User: What surface does this minibinder cover on its target, a bacterial transposase IS200-like domain-containing protein?

Target: MSHSFTKLWIHAIWATKNRQELIDFSIEKTVYDYIHNELIDLDCPARIINGMPDHIHVLFLLNPKKSLSDVIRQAKGGSSHCINGVNLIPEKFAWQTGYAAFAVSESQLDAVYNYIKNQKQHHLKKNGQDEFDDFVKLHGLNTP

Starting binder: QKFKDSAEFEGDDAFLLRLYVYHQADLYKKHGMSKEDVIEEISKNANLSREEAERLLEEAIRR

Here is the predicted structure of the unmutated complex.
Amino acid sequence: MSHSFTKLWIHAIWATKNRQELIDFSIEKTVYDYIHNELIDLDCPARIINGMPDHIHVLFLLNPKKSLSDVIRQAKGGSSHCINGVNLIPEKFAWQTGYAAFAVSESQLDAVYNYIKNQKQHHLKKNGQDEFDDFVKLHGLNTP
Amino acid sequence: QKFKDSAEFEGDDAFLLRLYVYHQADLYKKHGMSKEDVIEEISKNANLSREEAERLLEEAIRR
């Protein structure tokens, strides 16, 4: 009942197959645009897409008529098809199977947006444990 | 509202799995979900044995 009236913002994360660093900075905007367009076609508009050569973060509004898994599968499948269709990347491109996705409250939207916006800064001088700790703090999962 | 619906996970990526398990541990600690229900959700969504899901949850609770 109440879930049919609630805006559902989603922070979704997925990686390139085997975490290969395939998304060069010179082509990343084209990759992000493919994902953006898939999400627009699903009526799941993205507020921001950013990432690194081996993974993507997306903040989008989930269409209440669609399942989250179907939306993510279509965005991944459609974008990989476009990437391969124009030979944007020399190797055959594939996303890794799977994802993580987290509901984002309206009070957390700006914090999540800025976290995603600053992805390149997060990775310049940080290792995987530091990235994990930052995410845990962002979502309020690390309580002293 | 159902707090267990606040996150989804699929696949076998170790980093993403760890994030998901920490989220599920928070449901147990802060939102009153039973430990057994959290273990079952992790086991189902991450395609892990109950024993493996329990081990991961215990590690997340202790940290």
């Amino acid at each position: 009942m109440s879930h049919s009236f609630t805006k559902l913002w989603i922070h979704a994360i997925w990686a390139t197959k085997n975490r290969q660093e395939l998304i060069d900075f010179s082509i990343e905007k084209t990759v992000y645009d493919y994902i953006h367009n898939e999400l627009i076609d699903l009526d799941c508009p993205a507020r921001i897409i950013n990432g690194m050569p081996d993974h993507i973060h997306v903040l989008f509004l989930l269409n209440p008529k669609k399942s989250l898994s179907d939306v993510i599968r279509q965005a991944k499948g459609g974008s990989s098809h476009c990437i391969n269709g124009v030979n944007l990347i020399p190797e055959k491109f594939a996303w890794q199977t799977g994802y993580a996705a987290f509901a984002v409250s309206e009070s957390q939207l700006d914090a999540v947006y800025n976290y995603i916006k600053n992805q390149k800064q997060h990775h310049l001088k940080k290792n995987g444990q530091d990235e994990f700790d930052d995410f845990v703090k962002l979502h309020g999962l690390n309580t002293p | 509202q159902k707090f267990k619906d606040s996150a989804e996970f699929e696949g076998d990526d170790a980093f993403l799995l760890r994030l998901y398990v920490y989220h599920q541990a928070d449901l147990y600690k802060k939102h009153g979900m039973s430990k057994e229900d959290v273990i079952e959700e992790i086991s189902k969504n991450a395609n892990l044995s109950r024993e493996e899901a329990e081990r991961l949850l215990e590690e997340a609770i202790r940290r």

Reply: It covers the edge and face of a beta sheet, along with a neighboring helix. A binder strand pairs with the target backbone from Y99 to A103, while the binder's first helix lies against target I13, F102, F132 and F135. All structures and binding outcomes here are computed, not measured.

User: What does L19F do? That leucine, in the binder's first helix, rests on target F132 and F135.

Reply: Predicted binding is stronger, and this mutant becomes the working design. The phenylalanine keeps those partners and also reaches target I13, H57, F102 and E131. Its larger ring probably fills the mostly hydrophobic pocket between sheet and helix more completely.

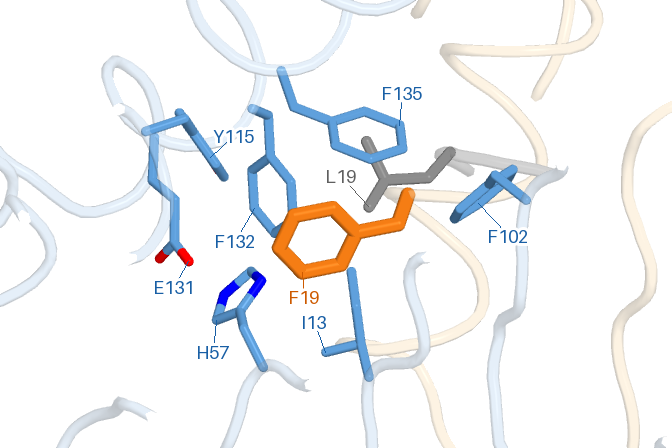
L19F, with the old side chain gray, the new one orange, and target residues including I13, F102 and F135 blue. These views use one predicted model apiece and draw its polar contacts as dashes; some don't hold up in repeat predictions, and the text doesn't count them.

User: And F19S/Y20N/Y22V/D26H? Along that helix, F19 fills the pocket, Y20 grazes target F102, Y22 lies on target F132 and V136, and D26 also meets V136.

Reply: This is expected to be a far weaker binder. No reliable pose emerges, so its contacts are unknown. Stripping aromatic rings from the helix plausibly leaves too little hydrophobic surface to bury.

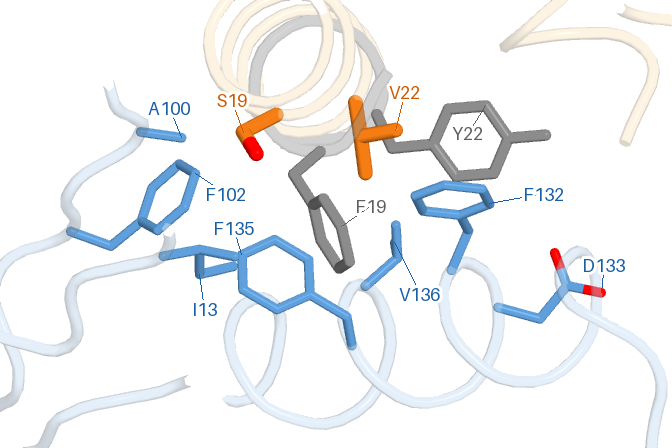
F19S and Y22V overlaid on the working design's pose, near target I13, F132 and V136.

User: What about F3I/F15H/R18M/R63D? Helix residue F15 contacts target R19, H55 and F132, while R18 leans on F132 and hydrogen-bonds to target Q129. In the binder's loops, F3 skims target A103, and R63 skims target Q129 and D133.

Reply: Predicted binding is much weaker, with no dependable placement. Disturbing the cover over target F132 is one possible cause, though the swaps cannot be separated here.

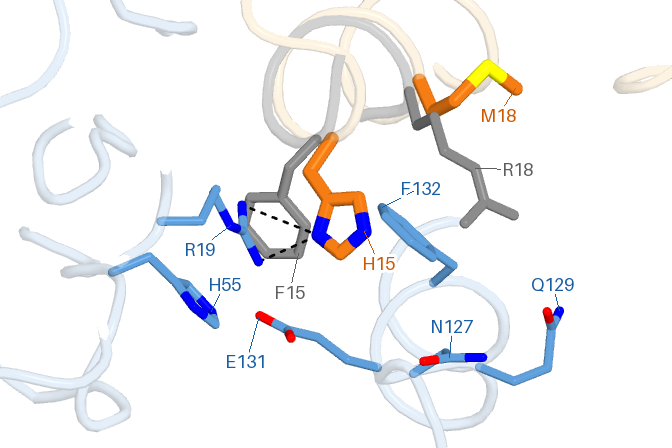
F15H and R18M beside target R19, H55, Q129 and F132.

User: How does A7N/F15L/F19R/D26T fare? Strand residue A7 touches target F102, F15 and F19 share target F132, and D26 meets target V136.

Reply: A much weaker binder is expected, and its position is uncertain. Burying a charged arginine in the hydrophobic pocket would be costly, although the other swaps may contribute.

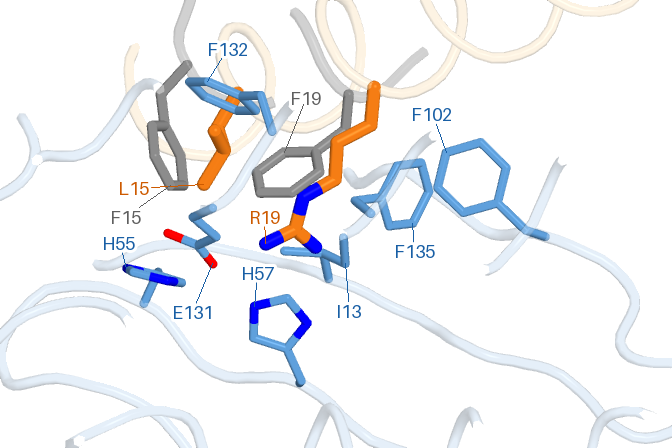
F19R and F15L superimposed on the working design's pose, among target I13, H55, F102 and F132.

User: Take F3N/F9V/H23W/R63Y. Helix residue H23 sits against target F102 and H139, strand residue F9 brushes target Y99 and A100, and F3 and R63 make only glancing contact.

Reply: Predicted binding becomes far weaker, without a trustworthy pose. Tryptophan may be too bulky there, or losing F9 may unsettle the binder's own fold.

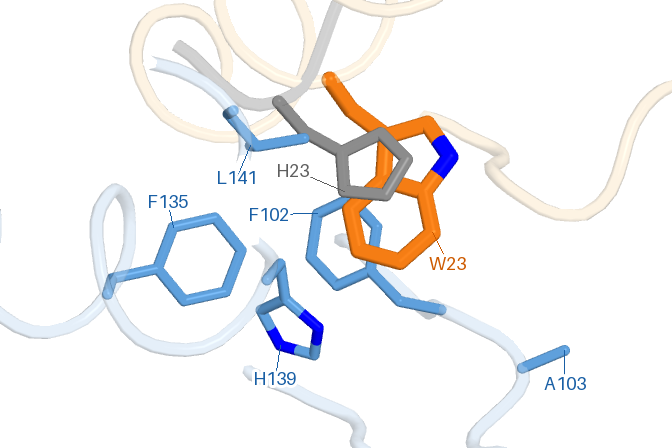
H23W near target F102, F135 and H139.

User: What happens with F3I/F9Y/Y22W/H31E? Y22 covers target F132 and V136, F3 and F9 hardly reach the target, and loop residue H31 has no consistent contact.

Reply: The mutant is expected to be a far weaker binder. Yet binder W22 keeps the same partners, Y9 still brushes the target strand, and I3 loses only a marginal touch. The contacts don't explain the drop.

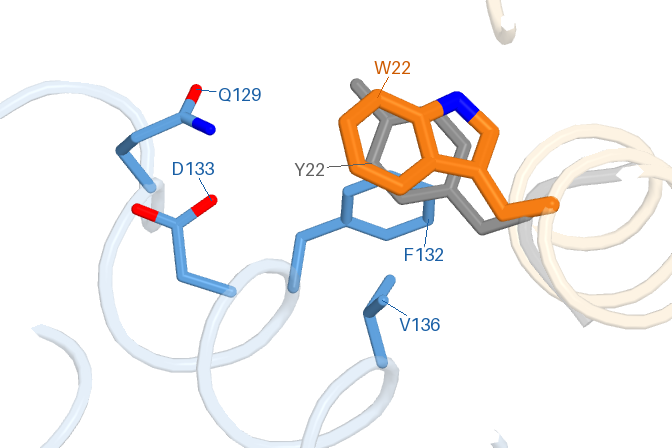
Y22W beside target F132 and V136.

User: And S6Y/D13E/F15L/K30R? In the binder's loops, S6 makes a backbone hydrogen bond with target A103 and D13 touches target Q96. On the helix, F15 meets target R19, H55 and F132, and K30 grazes target G140.

Reply: Binding is predicted to be much weaker. With no credible bound arrangement, the cause stays open; a bulky tyrosine might disturb the start of the strand pairing.

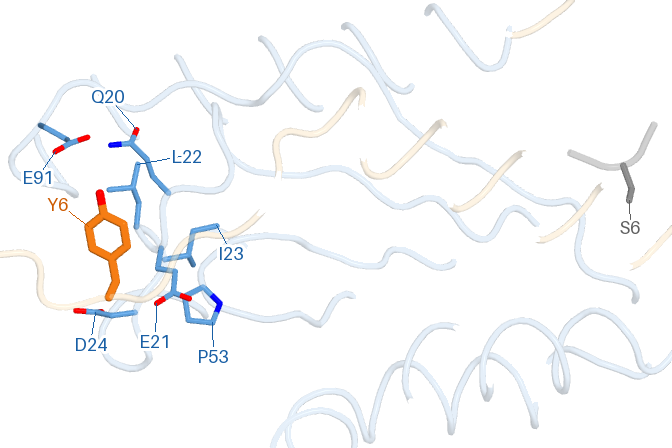
S6Y laid onto the working design's pose, with target Q20, E21 and L22 among the residues drawn.

User: What of E8D/G11L/F15L/R18K? Strand residue E8 touches target L68, hydrogen-bonds to target Y99 and pairs with the backbone of target A101. Loop residue G11 skims target T97 and G98, while F15 and R18 rest on target F132.

Reply: Here predicted binding is far weaker, and the pose is unresolved. Leucine may strain a turn suited to glycine, and the shorter aspartate and lysine may miss their partners.

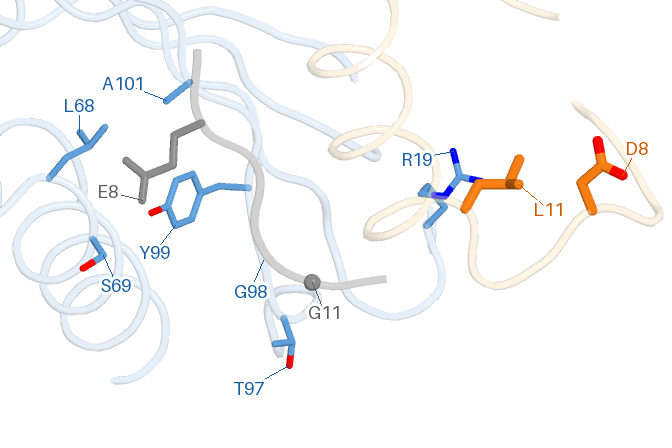
E8D and G11L overlaid on the working design's pose, by target L68, G98 and Y99.

User: How about Q1M/F3L/S6F/F19H? Q1 has no lasting contact, F3 grazes target A103, S6 bonds to that residue's backbone, and F19 occupies the pocket.

Reply: It is expected to be a weaker binder. Binder F6 preserves the backbone bond, and H19 retains target I13, F132 and F135 but loses H57, F102 and E131. A smaller, more polar ring probably suits the pocket less well.

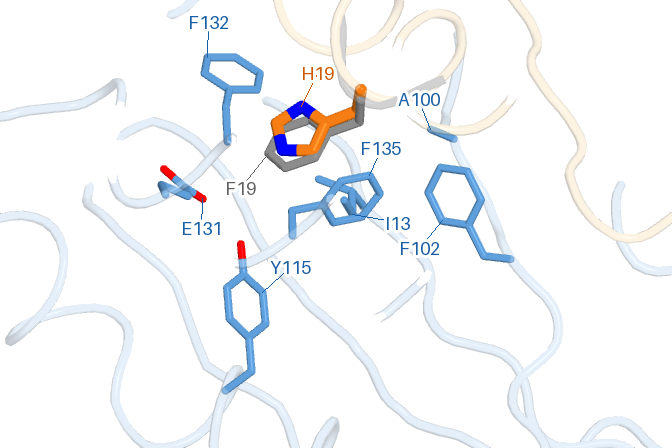
F19H among target I13, F102, F132 and F135.

User: What does Q1M/F3Q/E10A/D13Q do? Strand residue E10 lies along target G98 and Y99, pairing with the latter's backbone. D13 touches target Q96, while Q1 and F3 make little or no contact.

Reply: Much weaker binding is predicted, with no convincing pose. Alanine can still form backbone bonds, so lost side-chain packing or lost negative charge near target R19 may matter more.

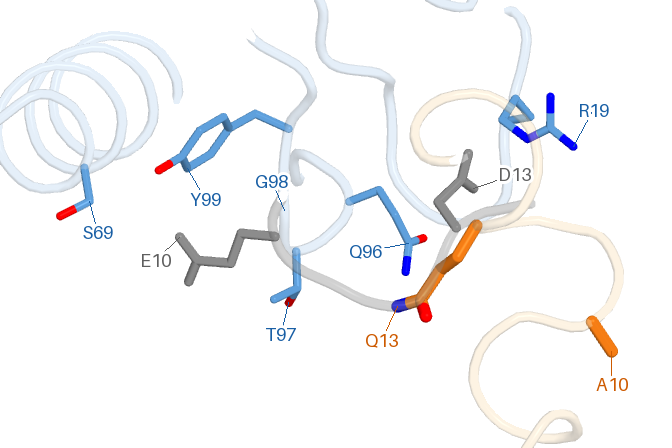
E10A and D13Q placed on the working design's pose, near target R19, Q96 and Y99.

User: Consider E8A/Y22L/D26M/R63Q. E8 engages target L68, Y99 and A101, Y22 and D26 share target V136, and R63 just reaches target Q129 and D133.

Reply: Predicted binding is weaker, and the binder sits differently. Its A8 has no stable partner, L22 and M26 move onto target Y115 and F135, and Q63 reaches target H55, Q119 and H123. Trimming position 8 may loosen the strand that holds the binder in register.

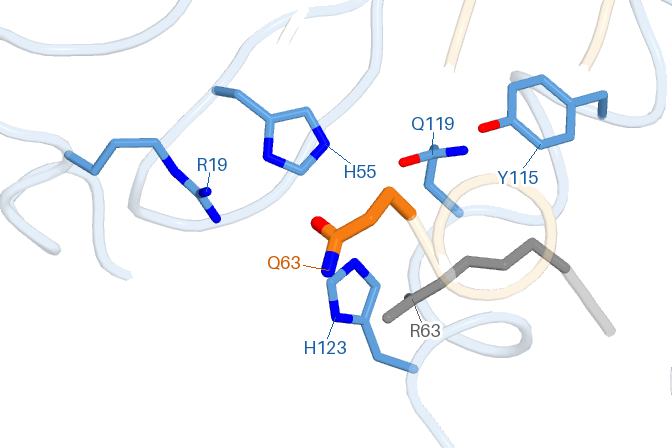
R63Q with the earlier binder laid onto the new pose, near target H55, Q119 and H123.

User: What comes of F3G/D12R/R18P/R63P? Binder R18 rests on target F132 and bonds to target Q129. Loop residue D12 brushes target Q96, and F3 and R63 are similarly peripheral.

Reply: A far weaker binder is expected, with no reliable placement. Proline lacks the backbone hydrogen that a helix needs, so R18P may distort the very segment carrying binder F15 and F19.

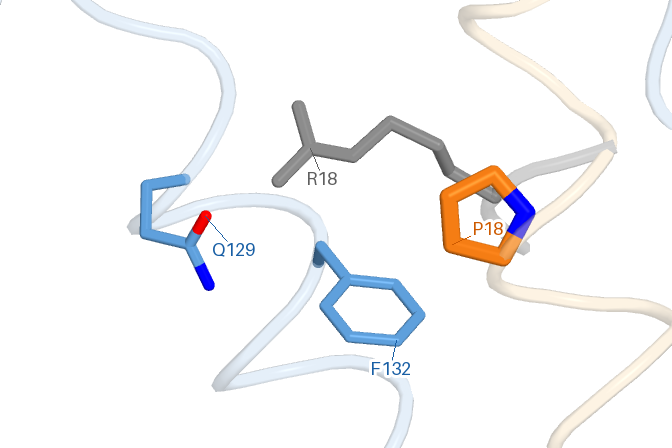
R18P beside target Q129 and F132.

User: And E8V/F15L/H23F/D26M? E8 engages target L68, Y99 and A101, F15 meets target R19, H55 and F132, H23 meets target F102 and H139, and D26 touches target V136.

Reply: This is expected to be a stronger binder, and it becomes the working design. Binder V8 keeps the backbone bond and nestles against target L68 and Y99, F23 retains the histidine's partners, and K30 gains hydrogen bonds to target T143. Binder L15 and M26 make only light contact. Valine's preference for strands and a more hydrophobic ring at 23 may help, but neither is isolated. Evidently F15L can be tolerated.

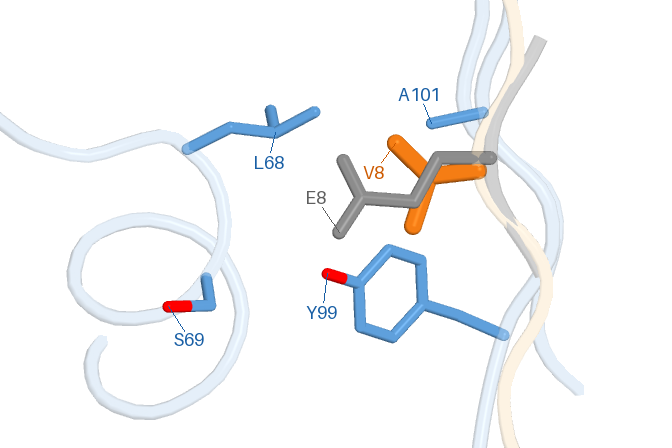
E8V near target L68, Y99 and A101.

User: What does M26N do alone? The methionine, on the binder's first helix, only skims target H139 and L141.

Reply: Predicted binding is weaker. The asparagine touches target H139 and G140 and hydrogen-bonds to the H139 backbone. However, binder K30 loses its bond to the backbone of target T143, and binder R63 loses a salt bridge with target D133. Those losses, or asparagine's poorer fit to a helix, may outweigh the new bond.

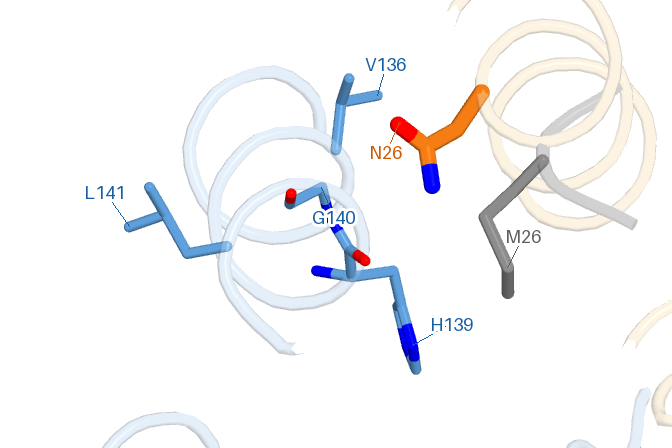
M26N beside target H139, G140 and L141.

User: How does L15F/Y22L/E36D/V38A fare? L15 lightly touches target R19, G128 and F132. Y22 now lies against target F132, F135, V136 and L141, bonding to the L141 backbone. E36 and V38, in the binder's second helix, have no regular target partner.

Reply: Stronger binding is predicted, so all four swaps enter the working design. The restored F15 again sits against target R19, H55 and F132, while L22 keeps target F132, F135 and V136. Binder D13 loses a salt bridge with target R19, and binder R18 its bond to target Q129. Better hydrophobic packing may compensate, though no single swap can take the credit.

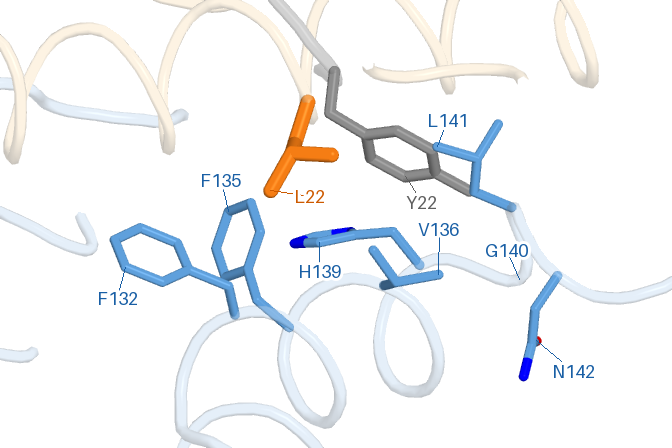
Y22L among target F132, F135, V136 and L141.

User: And S6A/E10R/F19A/L22I? S6 pairs with target A103, E10 bonds to and leans on target Y99, F19 fills the pocket, and L22 covers target F132, F135 and V136.

Reply: The mutant is expected to be a weaker binder. Both backbone pairings survive, but R10 lacks the glutamate's additional hydrogen bond to target Y99. Binder A19 reaches only target F135, which I22 no longer touches, and F15 loses target R19 and H55. An underfilled pocket is a likely contributor.

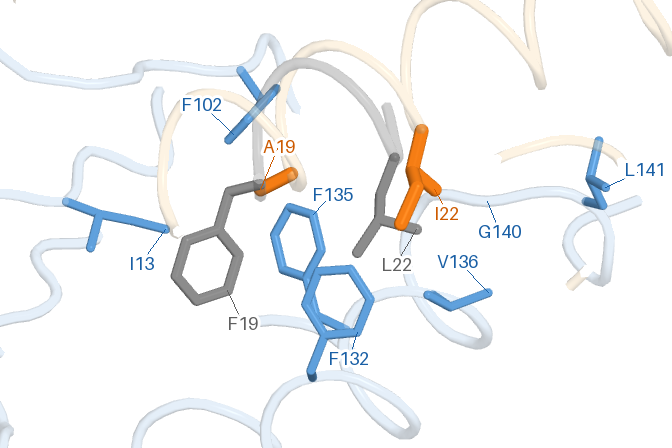
F19A and L22I near target I13, F102, F132 and F135.

User: What about D5M/D12N/R18E/F19I? Loop residues D5 and D12 graze target A103 and Q96 respectively, R18 lies on target F132, and F19 is in the pocket.

Reply: Predicted binding is much weaker, and no clear pose forms. Branched isoleucine may fill the pocket poorly, and glutamate at 18 may be repelled by the acidic target residues E131 and D133.

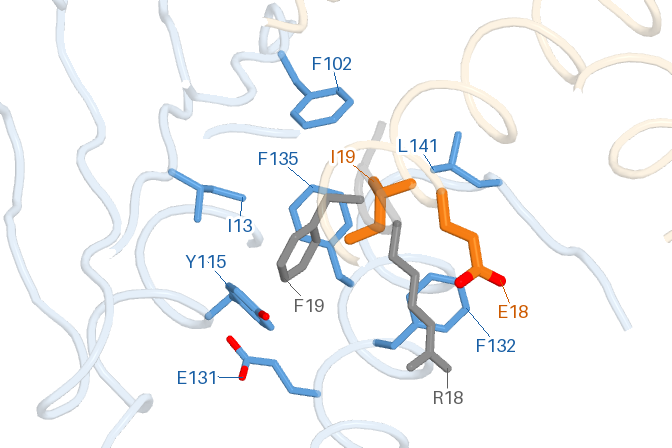
F19I and R18E among target I13, E131, F132 and F135.

User: What does R18M do by itself? The arginine rests against target F132.

Reply: It is expected to be a far weaker binder. Methionine still touches target F132, now joined by binder R63, while binder K30 loses a hydrogen bond to target T143. Such small shifts hardly account for the drop. Arginine's positive charge, or its flat tip beside an aromatic ring, may be what matters.

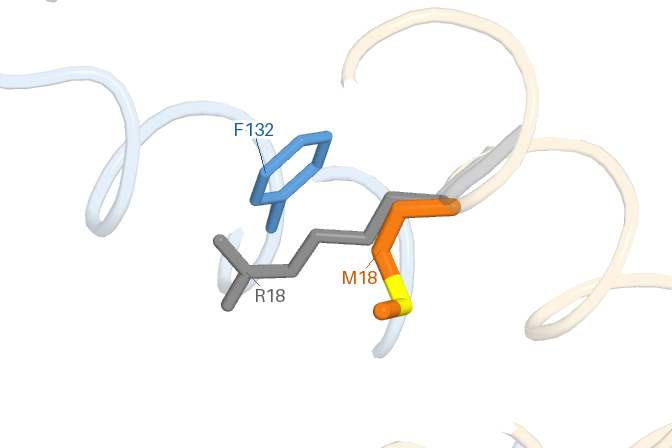
R18M beside target F132.

User: Which design comes out best overall?

Reply: The working design reached with L15F/Y22L/E36D/V38A, which is expected to be a far stronger binder than the starting one. Altogether it carries E8V/L19F/Y22L/H23F/D26M/E36D/V38A, with position 15 back at its original phenylalanine, and its interface is predicted with confidence.

Final binder: QKFKDSAVFEGDDAFLLRFYVLFQAMLYKKHGMSKDDAIEEISKNANLSREEAERLLEEAIRR

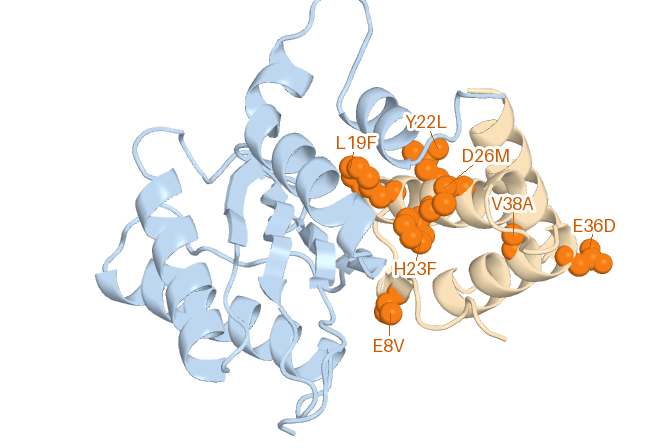
The whole final complex, with the target pale blue, the binder pale orange and the side chains that differ from the start as orange spheres.

User: So what does this target want from a binder?

Reply: The predictions favor a strand paired along target Y99 to A103, beside a helix with a hydrophobic face. Single swaps give the clearest support for phenylalanine over leucine at binder position 19, in the pocket around target I13, F102, F132 and F135; for arginine over methionine at 18, against target F132; and for methionine over asparagine at 26.

Grouped swaps suggest phenylalanine at binder positions 15 and 23, leucine at 22, and valine at 8 with glutamate at 10 flanking target Y99. Binder L16 and K30 add contacts, though neither is tested alone. The predictions lean against small, polar or charged residues at 19, proline or negative charge at 18, tryptophan at 22 or 23, and alanine or aspartate at 8, although each of those warnings comes from mutants carrying several swaps.